# Side-chain swaps in a minibinder against a Synechococcus lysozyme

The starting design is an 85-residue, three-helix minibinder that lies across a mostly helical surface of a lysozyme from an unclassified Synechococcus.

Target sequence, possibly a single domain: MSEAEQLLAHEISNMCEPTIARHCKVPLAQCQYDALSSFIFNVGPGAFANSTLLKLLNLGDYHGAADQFLRWNKGGGRVLAGLVRRRAEERAMFISGIQPVNDQAFLVVGEKGESVVKLQTSLNLHGESIQIDGIFGPHTEDAVKRFQAKSGLVSDGIVGPRTWEKLEEKS

Starting binder sequence: MKKKFSGKRMLKWYKKFLIDIGYSIEDQPEFSKETLKYIDKEVKKLEKLFKKQEKKASKEGKKIFKKLLDIVKRLNKLLEKKEKQ

Modelled complex:
């Protein structure tokens, strides 16, 4: 990375890191962190803190949060082409950090990662109130068991294709 | 969350952003006072950032920031013309 990039990265990191640390409650890939830093530097920490982008992100809705970048394309009430392009690039960078969910894969206690974030998000959309930390711990297992029982599934705490099917239904 | 901003693609983004703002000023027949004020504020923020880093940089880094500041100089001239219209 060039000296110029390092100097800019250091300055912008100092300005944006406290805001991300204070407000973001879900795991971030490096490219997601970078996209948020670029966004916060442009729109400011106050606007970010009150944004729908942050609300969706903290619910674990990474795709919904990514789409919110596109909403921030105005200056003084007017759409600006430079902002449109910048938001699209920030969204693309943010999305590149979202791992595909393999709903053929089984999730059990002890797992961690993006699939667990999607699980925890889906459970909360279905009425649970668990932490979205990307770690399949005892609280996530208990929430899965409750969801499975409510959905007429075997309540074993193991997230397989049938549990994913029920989680992806609109209730 | 222990990550730090990596700075990846940042110079490219700022260069594109400034160029795109220049095209917006040239392509739109009328900007509101509020839009011109927003643009002026953003350009000045980037100007301060680039000047600060230019002073810290080696010869090669100074060359890069001077090219960015040349783009800023052109944008300031465009903004002055629009404010007088």
């Amino acid at each position: 990375m060039s000296e110029a990039e390092q100097l800019l990265a250091h300055e912008i990191s100092n300005m944006c890191e406290p805001t991300i640390a204070r407000h973001c409650k879900v795991p971030l890939a490096q490219c997601q962190y970078d996209a948020l830093s670029s966004f916060i530097f442009n729109v400011g920490p106050g606007a970010f803190a009150n944004s729908t982008l942050l609300k969706l992100l903290n619910l674990g809705d990474y795709h919904g949060a990514a789409d919110q970048f596109l909403r921030w394309n105005k200056g003084g009430g007017r759409v600006l082409a430079g902002l449109v392009r910048r938001r699209a690039e920030e969204r693309a960078m943010f999305i590149s950090g979202i791992q595909p969910v393999n709903d053929q894969a089984f999730l059990v206690v002890g797992e961690k990662g993006e699939s667990v974030v999607k699980l925890q998000t889906s459970l909360n959309l279905h009425g649970e109130s668990i932490q979205i930390d990307g770690i399949f711990g005892p609280h996530t297992e208990d929430a899965v068991k409750r969801f499975q029982a409510k959905s007429g599934l075997v309540s074993d705490g193991i997230v397989g294709p049938r549990t994913w099917e029920k989680l992806e239904e609109k209730s | 969350m222990k990550k730090k901003f990596s700075g990846k693609r940042m110079l490219k983004w700022y260069k594109k952003f400034l160029i795109d703002i220049g095209y917006s000023i040239e392509d739109q027949p009328e900007f509101s006072k509020e839009t011109l004020k927003y643009i002026d504020k953003e350009v000045k923020k980037l100007e301060k950032l680039f000047k600060k880093q230019e002073k810290k940089a080696s010869k090669e880094g100074k060359k890069i920031f001077k090219k960015l500041l040349d783009i800023v100089k052109r944008l300031n001239k465009l903004l002055e013309k629009k404010e007088k219209q």

The binder's opening loop runs past target Gln30, Tyr33 and Asp34. Helix 1 stretches from target Leu8 and Ile12 toward Arg85 and Glu89, while helix 2 passes the target's Gly75 loop, Phe41 and Glu11. The next loop and helix 3 meet target Glu3 and Ala4. All structures here are computed, and every effect reflects a prediction of the interface, with nothing measured. Each mutant is made from, and compared with, the best design so far, called the current lead.

## W13M

Binder Trp13, in helix 1, rests against target Ser38, Glu89, Glu90 and Met93 and hydrogen-bonds to Glu89. Relative to the starting design, W13M makes a much better predicted binder, which becomes the current lead.

Methionine gives up the hydrogen bond and lies against target Arg86, Glu89 and Glu90, while binder Arg9 reaches target Met93. A flexible, nonpolar chain probably fits among these long side chains more easily than a rigid ring.

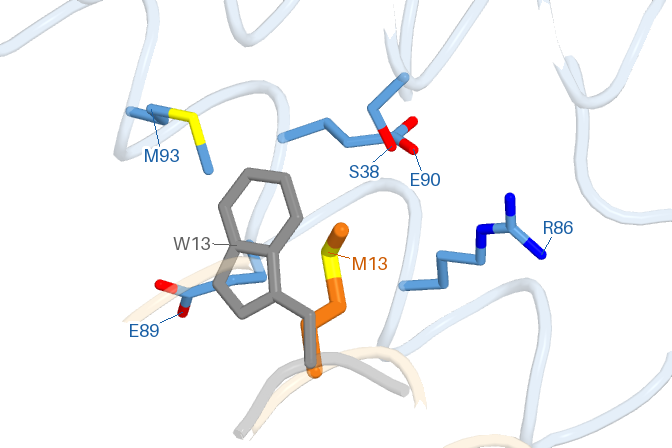
W13M beside target Ser38, Arg86, Glu89, Glu90 and Met93, with the old side chain gray, the new one orange and target residues blue. Dashes in these pictures mark polar contacts in a single prediction; the text goes by what most predictions agree on, which may be fewer bonds.

## K8R, R9L, Y14N and I64V

Binder Lys8 touches target Glu5, Arg9 pairs with target Glu89 and touches Met93, and Ile64 meets target Ala4. Binder Tyr14 contacts target Leu8, Ile12 and Arg86 and hydrogen-bonds to Ser38. The predicted effect of these swaps is weaker binding, so the lead stands.

Arg8 gains a salt bridge to target Glu5, and Val64 retains its contact. Leu9, however, cannot pair with target Glu89, and Asn14 has only a hydrogen bond to target Arg86. Either loss could contribute.

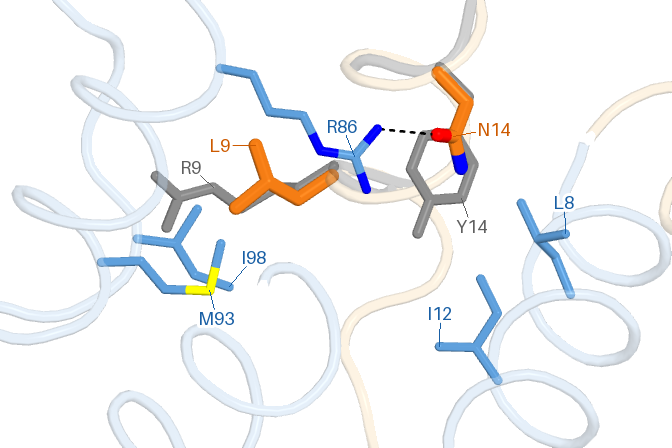
Y14N and R9L near target Leu8, Ile12, Arg86 and Met93, with the old binder laid onto the new pose.

## M1S, Y14N, F31W and Q53L

Binder Met1 has no steady contact, Tyr14 sits by target Leu8 and Ile12, Phe31 leans on target Arg78 and Leu80, and Gln53 touches target Glu11. This mutant is predicted to stick about as well as the current lead, which is retained.

Ser1 stays free, Trp31 keeps the same partners, and Leu53 adds target Leu7 and Leu8. Asn14 again bonds to target Arg86. The ring at position 14 therefore seems dispensable, although the other swaps may compensate for it.

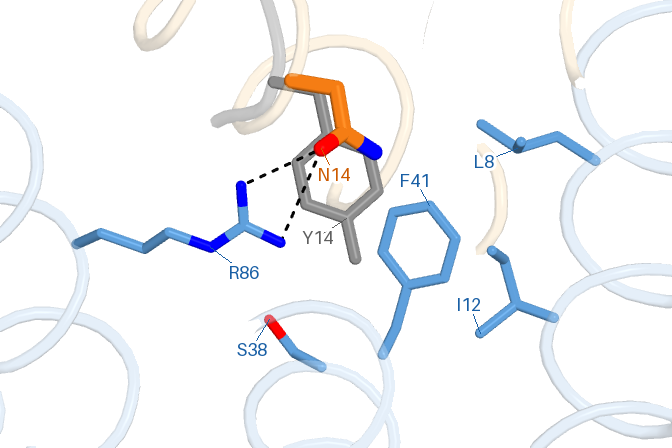
Y14N among target Leu8, Ile12, Ser38, Phe41 and Arg86.

## Y14F, Q28M, E42V and Q53N

Binder Tyr14, Gln28 and Glu42 hydrogen-bond to target Ser38, Arg78 and Asn42, respectively, and binder Gln53 touches target Glu11. These swaps are expected to make the binder far looser than the current lead and are dropped.

No reliable pose emerges. Three of the swaps remove hydrogen-bonding groups, which may be costly in combination, but their effects cannot be separated.

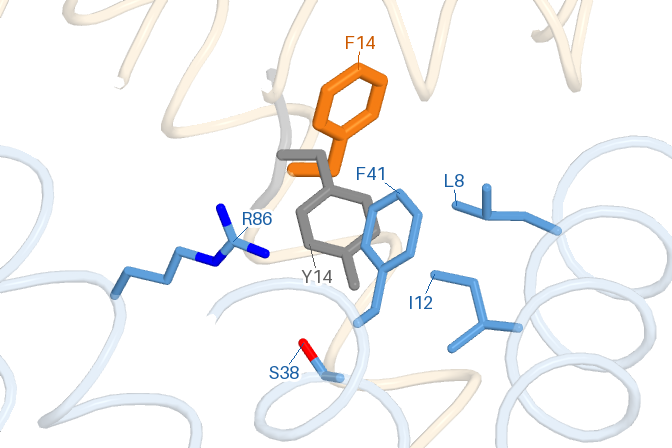
Y14F near target Leu8, Ile12, Ser38 and Arg86, with the mutant laid onto the earlier design's pose.

## Y14F, I21Y and K52F

Binder Tyr14 bonds to target Ser38, Ile21 grazes target Leu80, and Lys52 forms a salt bridge with target Glu11. The predicted outcome is a large loss of affinity, and the lead is unchanged.

Phe14 contacts target Leu8, Ile12 and Phe41 without the hydrogen bond, and Tyr21 reaches target Leu83. Phe52 sets a nonpolar ring against target Glu11, depriving the acid of a counter-charge. That is a plausible cost, though Y14F, shared with the previous mutant, is also suspect.

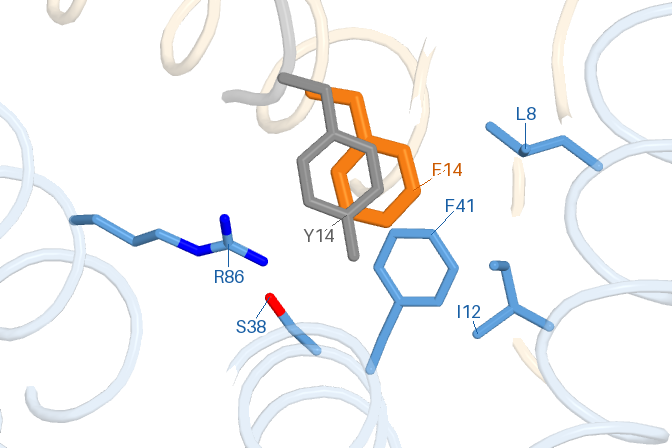
Y14F beside target Leu8, Ile12, Ser38, Phe41 and Arg86.

## R9K, P29K and L49N

Binder Arg9 engages target Glu89 and Met93, Pro29 has no steady partner, and Leu49 nestles among target Leu8, Glu11, Ile12 and Phe41. Relative to the current lead, the swaps make a much poorer predicted binder and are discarded.

The mutant cannot be placed with confidence. L49N is the likeliest cause, since it brings a polar amide to a largely hydrophobic patch, but it is not tested alone.

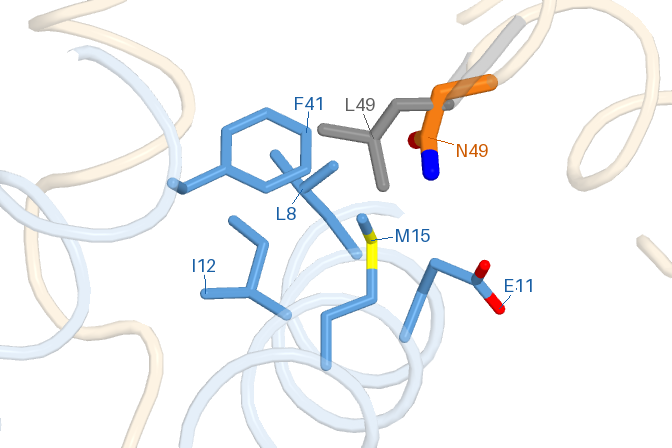
L49N by target Leu8, Glu11, Ile12, Met15 and Phe41.

## E42D

Binder Glu42, in helix 2, hydrogen-bonds to target Asn42. The computed effect of E42D is that binding gets neither stronger nor weaker, so glutamate stays.

The shorter acid keeps the bond, which probably explains the tolerance. Hydrogen bonds from binder Tyr38 to target Asn42 and from binder Lys45 to the target Phe41 backbone disappear at no evident cost.

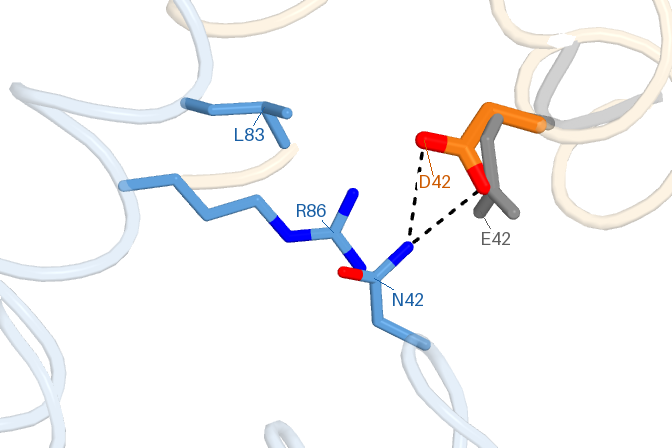
E42D with target Asn42, Leu83 and Arg86.

## M13H

Binder Met13 lies against target Arg86, Glu89 and Glu90. The binder bearing M13H is expected to stick far worse than the current lead, and methionine is kept.

Histidine hydrogen-bonds to target Glu90 but leaves Glu89, and binder Ser6 loses its side-chain bond to target Asp34. Tryptophan and histidine both offer a hydrogen bond here and both trail methionine, suggesting that a pliable fit matters more.

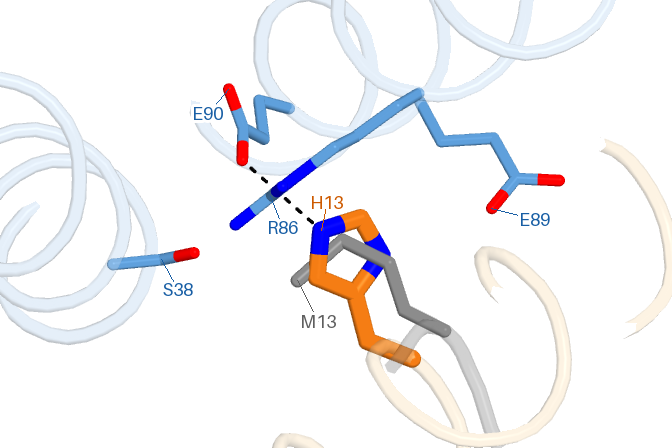
M13H among target Ser38, Arg86, Glu89 and Glu90.

## K2R, E30M and F65V

Binder Lys2 and Glu30 only brush target Gln30 and Arg78, respectively, while Phe65 in helix 3 rests on target Ala4. These swaps are predicted to make the binder much looser than the current lead and are set aside.

The model finds no dependable pose. Valine may be too small to support this end of the interface or the binder's own fold, and E30M removes an acid near a target arginine. Neither explanation is isolated.

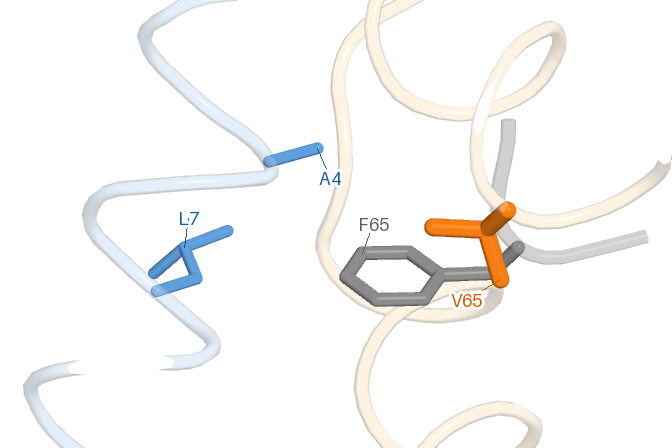
F65V next to target Ala4 and Leu7.

## S58Y

Binder Ser58, in the loop before helix 3, hydrogen-bonds to target Glu3 through both backbone and side chain. For S58Y, the prediction is a large loss of affinity, and serine remains.

No trustworthy pose is obtained, and here a single swap is responsible. A bulky ring probably cannot fit where the loop approaches target Glu3 so closely.

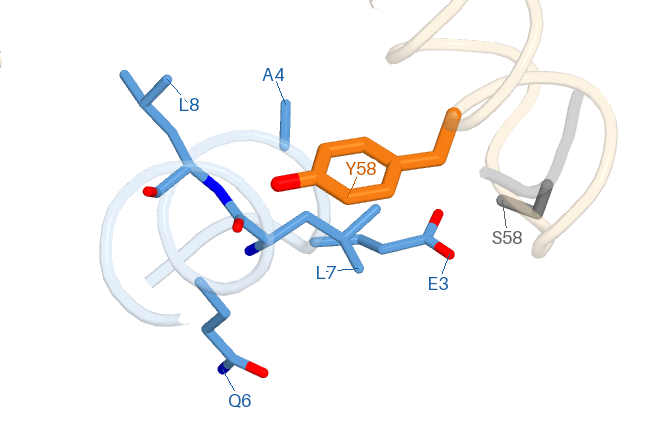
S58Y near target Glu3, Ala4 and Leu7, with the mutant laid onto the earlier design's pose.

## K16R, S24E and T35E

Binder Lys16 sits near the like-charged target Arg85, Ser24 skims target Ala81, and Thr35 hydrogen-bonds to the backbone of target Gly75 and Gly76. Relative to the current lead, these swaps make a better predicted binder, and all three are carried forward.

Glu35 trades those bonds for a salt bridge with target Arg78. Glu24 reaches target Leu80 and bonds to the Ala81 backbone, while Arg16 lies against target Arg85 despite their charges. Longer reach and added negative charge plausibly suit this arginine-bearing region, though no swap can be credited alone.

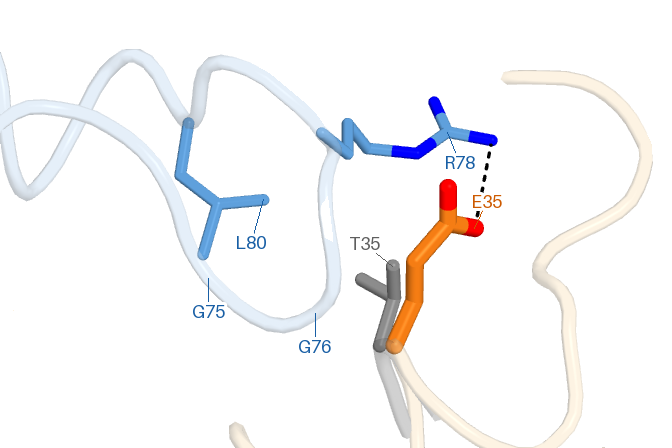
T35E beside target Gly75, Gly76, Arg78 and Leu80.

## F17L

Binder Phe17, in helix 1, covers target Gly82, Leu83 and Arg86. The expected effect of F17L is weaker binding, and the swap is not adopted.

Leucine touches only target Gly82, and the salt bridge from binder Arg9 to target Glu89 is lost. Glycine leaves an open, shallow surface that a broad ring probably spans better.

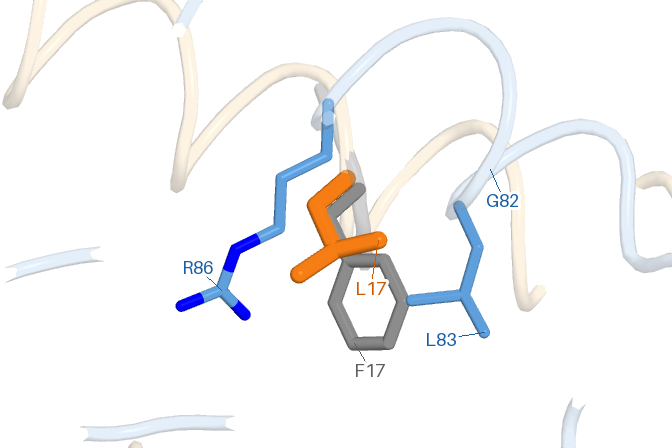
F17L against target Gly82, Leu83 and Arg86.

## K4N

Binder Lys4, in the opening loop, has only glancing contact with target Gln30 and Asp34. The mutant is predicted to stick about as well as the current lead, so lysine stays.

Asparagine touches target Met1 instead. Neither side chain appears to contribute much at this edge.

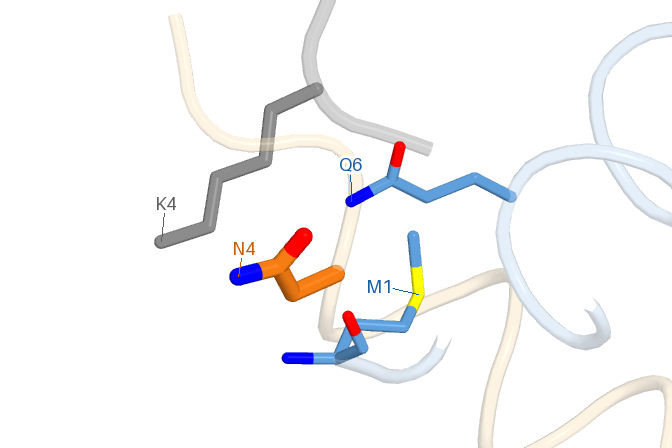
K4N near target Met1 and Gln6, with the old binder laid onto the new pose.

## F5I, S6N, Y14T and F17Y

Binder Phe5 touches target Ala9 and His10, while Ser6 bonds to target Asp34 and touches Met93. Binder Tyr14 contacts target Leu8, Ile12, Ser38 and Arg86, and Phe17 covers target Gly82, Leu83 and Arg86. Together the swaps are expected to make a tighter binder, which becomes the current lead.

Ile5 settles among target Ala9, Ile12, Ser13, Tyr33 and Ser37, and binder Lys3 and Lys4 gain hydrogen bonds with target Leu28 and Gln30, respectively. Asn6 keeps the backbone bond to target Asp34, Tyr17 still covers target Gly82 and Leu83, and Thr14 hardly reaches target Leu8. A better-seated opening loop may account for the gain, but the swaps are assessed only together.

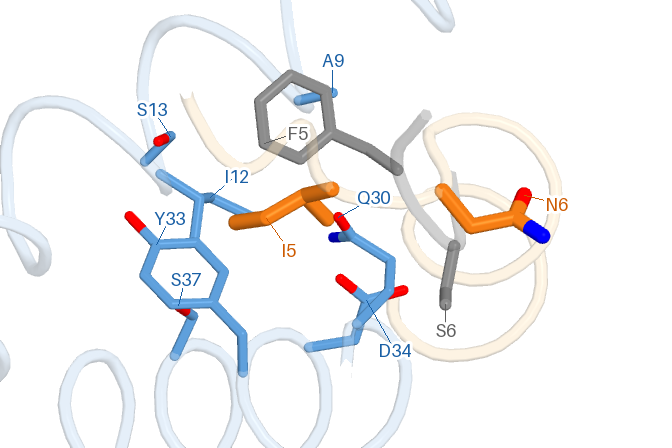
F5I and S6N among target Ala9, Ile12, Ser13, Tyr33, Asp34 and Ser37.

## R16Q

Binder Arg16 lies against target Arg85 and now forms a salt bridge with target Glu89. For R16Q, essentially no change in affinity is predicted, and arginine is retained.

Glutamine still touches target Arg85. Losing the salt bridge and relieving the like-charge repulsion may roughly cancel.

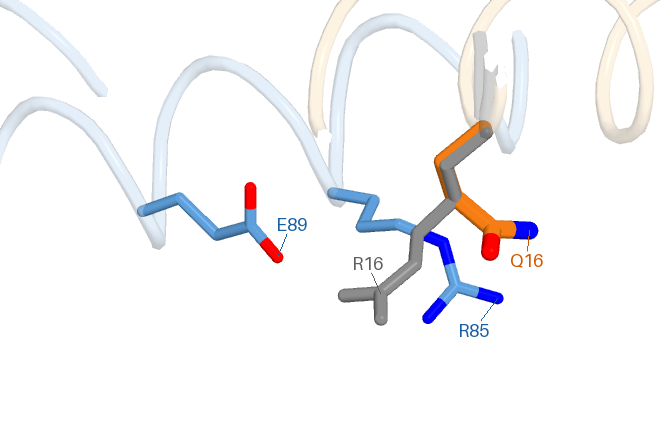
R16Q with target Arg85 and Glu89.

## K8R, Q53L and S58D

Binder Lys8 touches target Glu5, Gln53 contacts target Leu7 and Glu11, and Ser58 bonds to target Glu3. Relative to the current lead, these swaps make an equivalent predicted binder and are not carried forward.

Arg8 pairs with target Glu5 and Leu53 meets target Leu7 and Leu8, but binder Lys56 loses its salt bridge to target Glu11. Asp58 preserves the backbone bond to target Glu3 despite their like charges. Set beside S58Y, this suggests that size matters more than charge at position 58, although gains elsewhere could mask a cost.

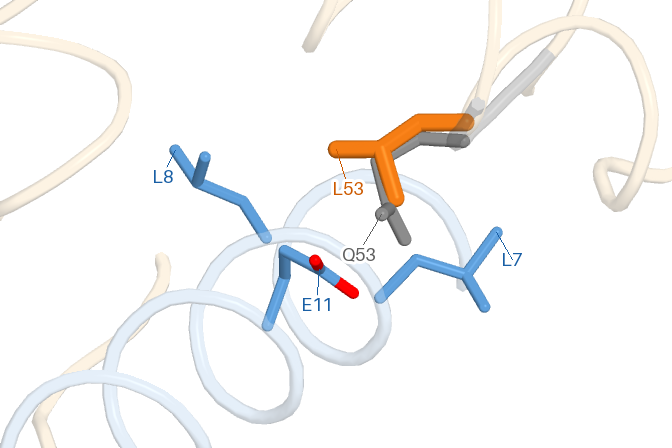
Q53L beside target Leu7, Leu8 and Glu11.

## L46V, L49M and F65Y

Binder Leu46 touches target Phe41, Leu49 contacts target Leu8, Glu11 and Phe41, and Phe65 rests on target Ala4 and Leu7. The modelled effect of these swaps is weaker binding, so the lead stands.

Met49 keeps the same partners, but the shorter Val46 falls away from the target. Tyr65 bonds to the target Ala4 backbone and leaves Leu7, and binder Lys56 loses its pairing with target Glu11. Thinner hydrophobic packing is a reasonable explanation.

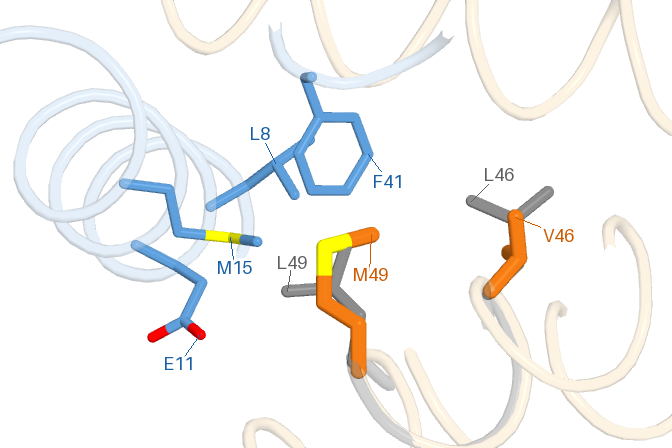
L49M and L46V near target Leu8, Glu11, Met15 and Phe41.

## The resulting design and the target's preferences

The best design carries F5I, S6N, W13M, Y14T, K16R, F17Y, S24E and T35E. Its modelled interface is confident, and it is predicted to bind far better than the start.

Final binder sequence: MKKKINGKRMLKMTKRYLIDIGYEIEDQPEFSKEELKYIDKEVKKLEKLFKKQEKKASKEGKKIFKKLLDIVKRLNKLLEKKEKQ

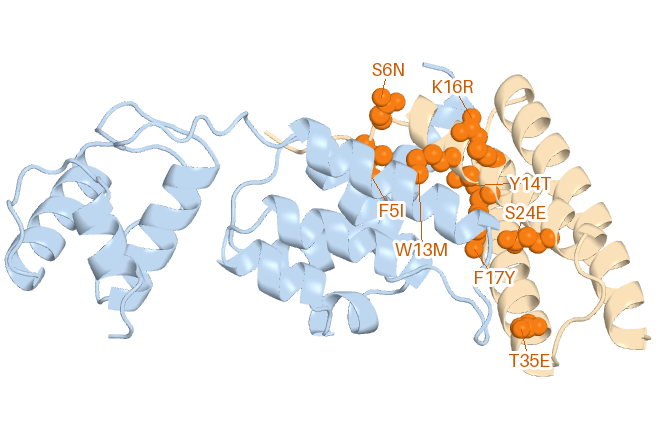
The whole final complex, with the target pale blue, the binder pale orange and side chains that differ from the start as orange spheres.

Single swaps give the clearest guidance. The predictions favor flexible methionine over tryptophan or histidine at binder position 13, beside target Glu89, and an aromatic ring over leucine at 17, covering target Gly82 and Leu83. At 58, they favor a small side chain that preserves the backbone bond to target Glu3.

More tentatively, grouped swaps favor isoleucine at binder position 5, near target Ile12 and Tyr33, and glutamates at 24 and 35, facing the target Ala81 backbone and Arg78. They also support leucines at 46 and 49 against target Phe41, lysine at 52 opposite target Glu11, and phenylalanine at 65 over target Ala4.

Binder positions 4 and 16 tolerate neutral amides, 42 accepts either acid, and 14 can do without a ring. The predictions argue against bulk at 58 and, less firmly, against phenylalanine at 14, smaller or more polar residues on the hydrophobic patches, and nonpolar replacements for the partners of target Glu11, Asn42 and Arg78.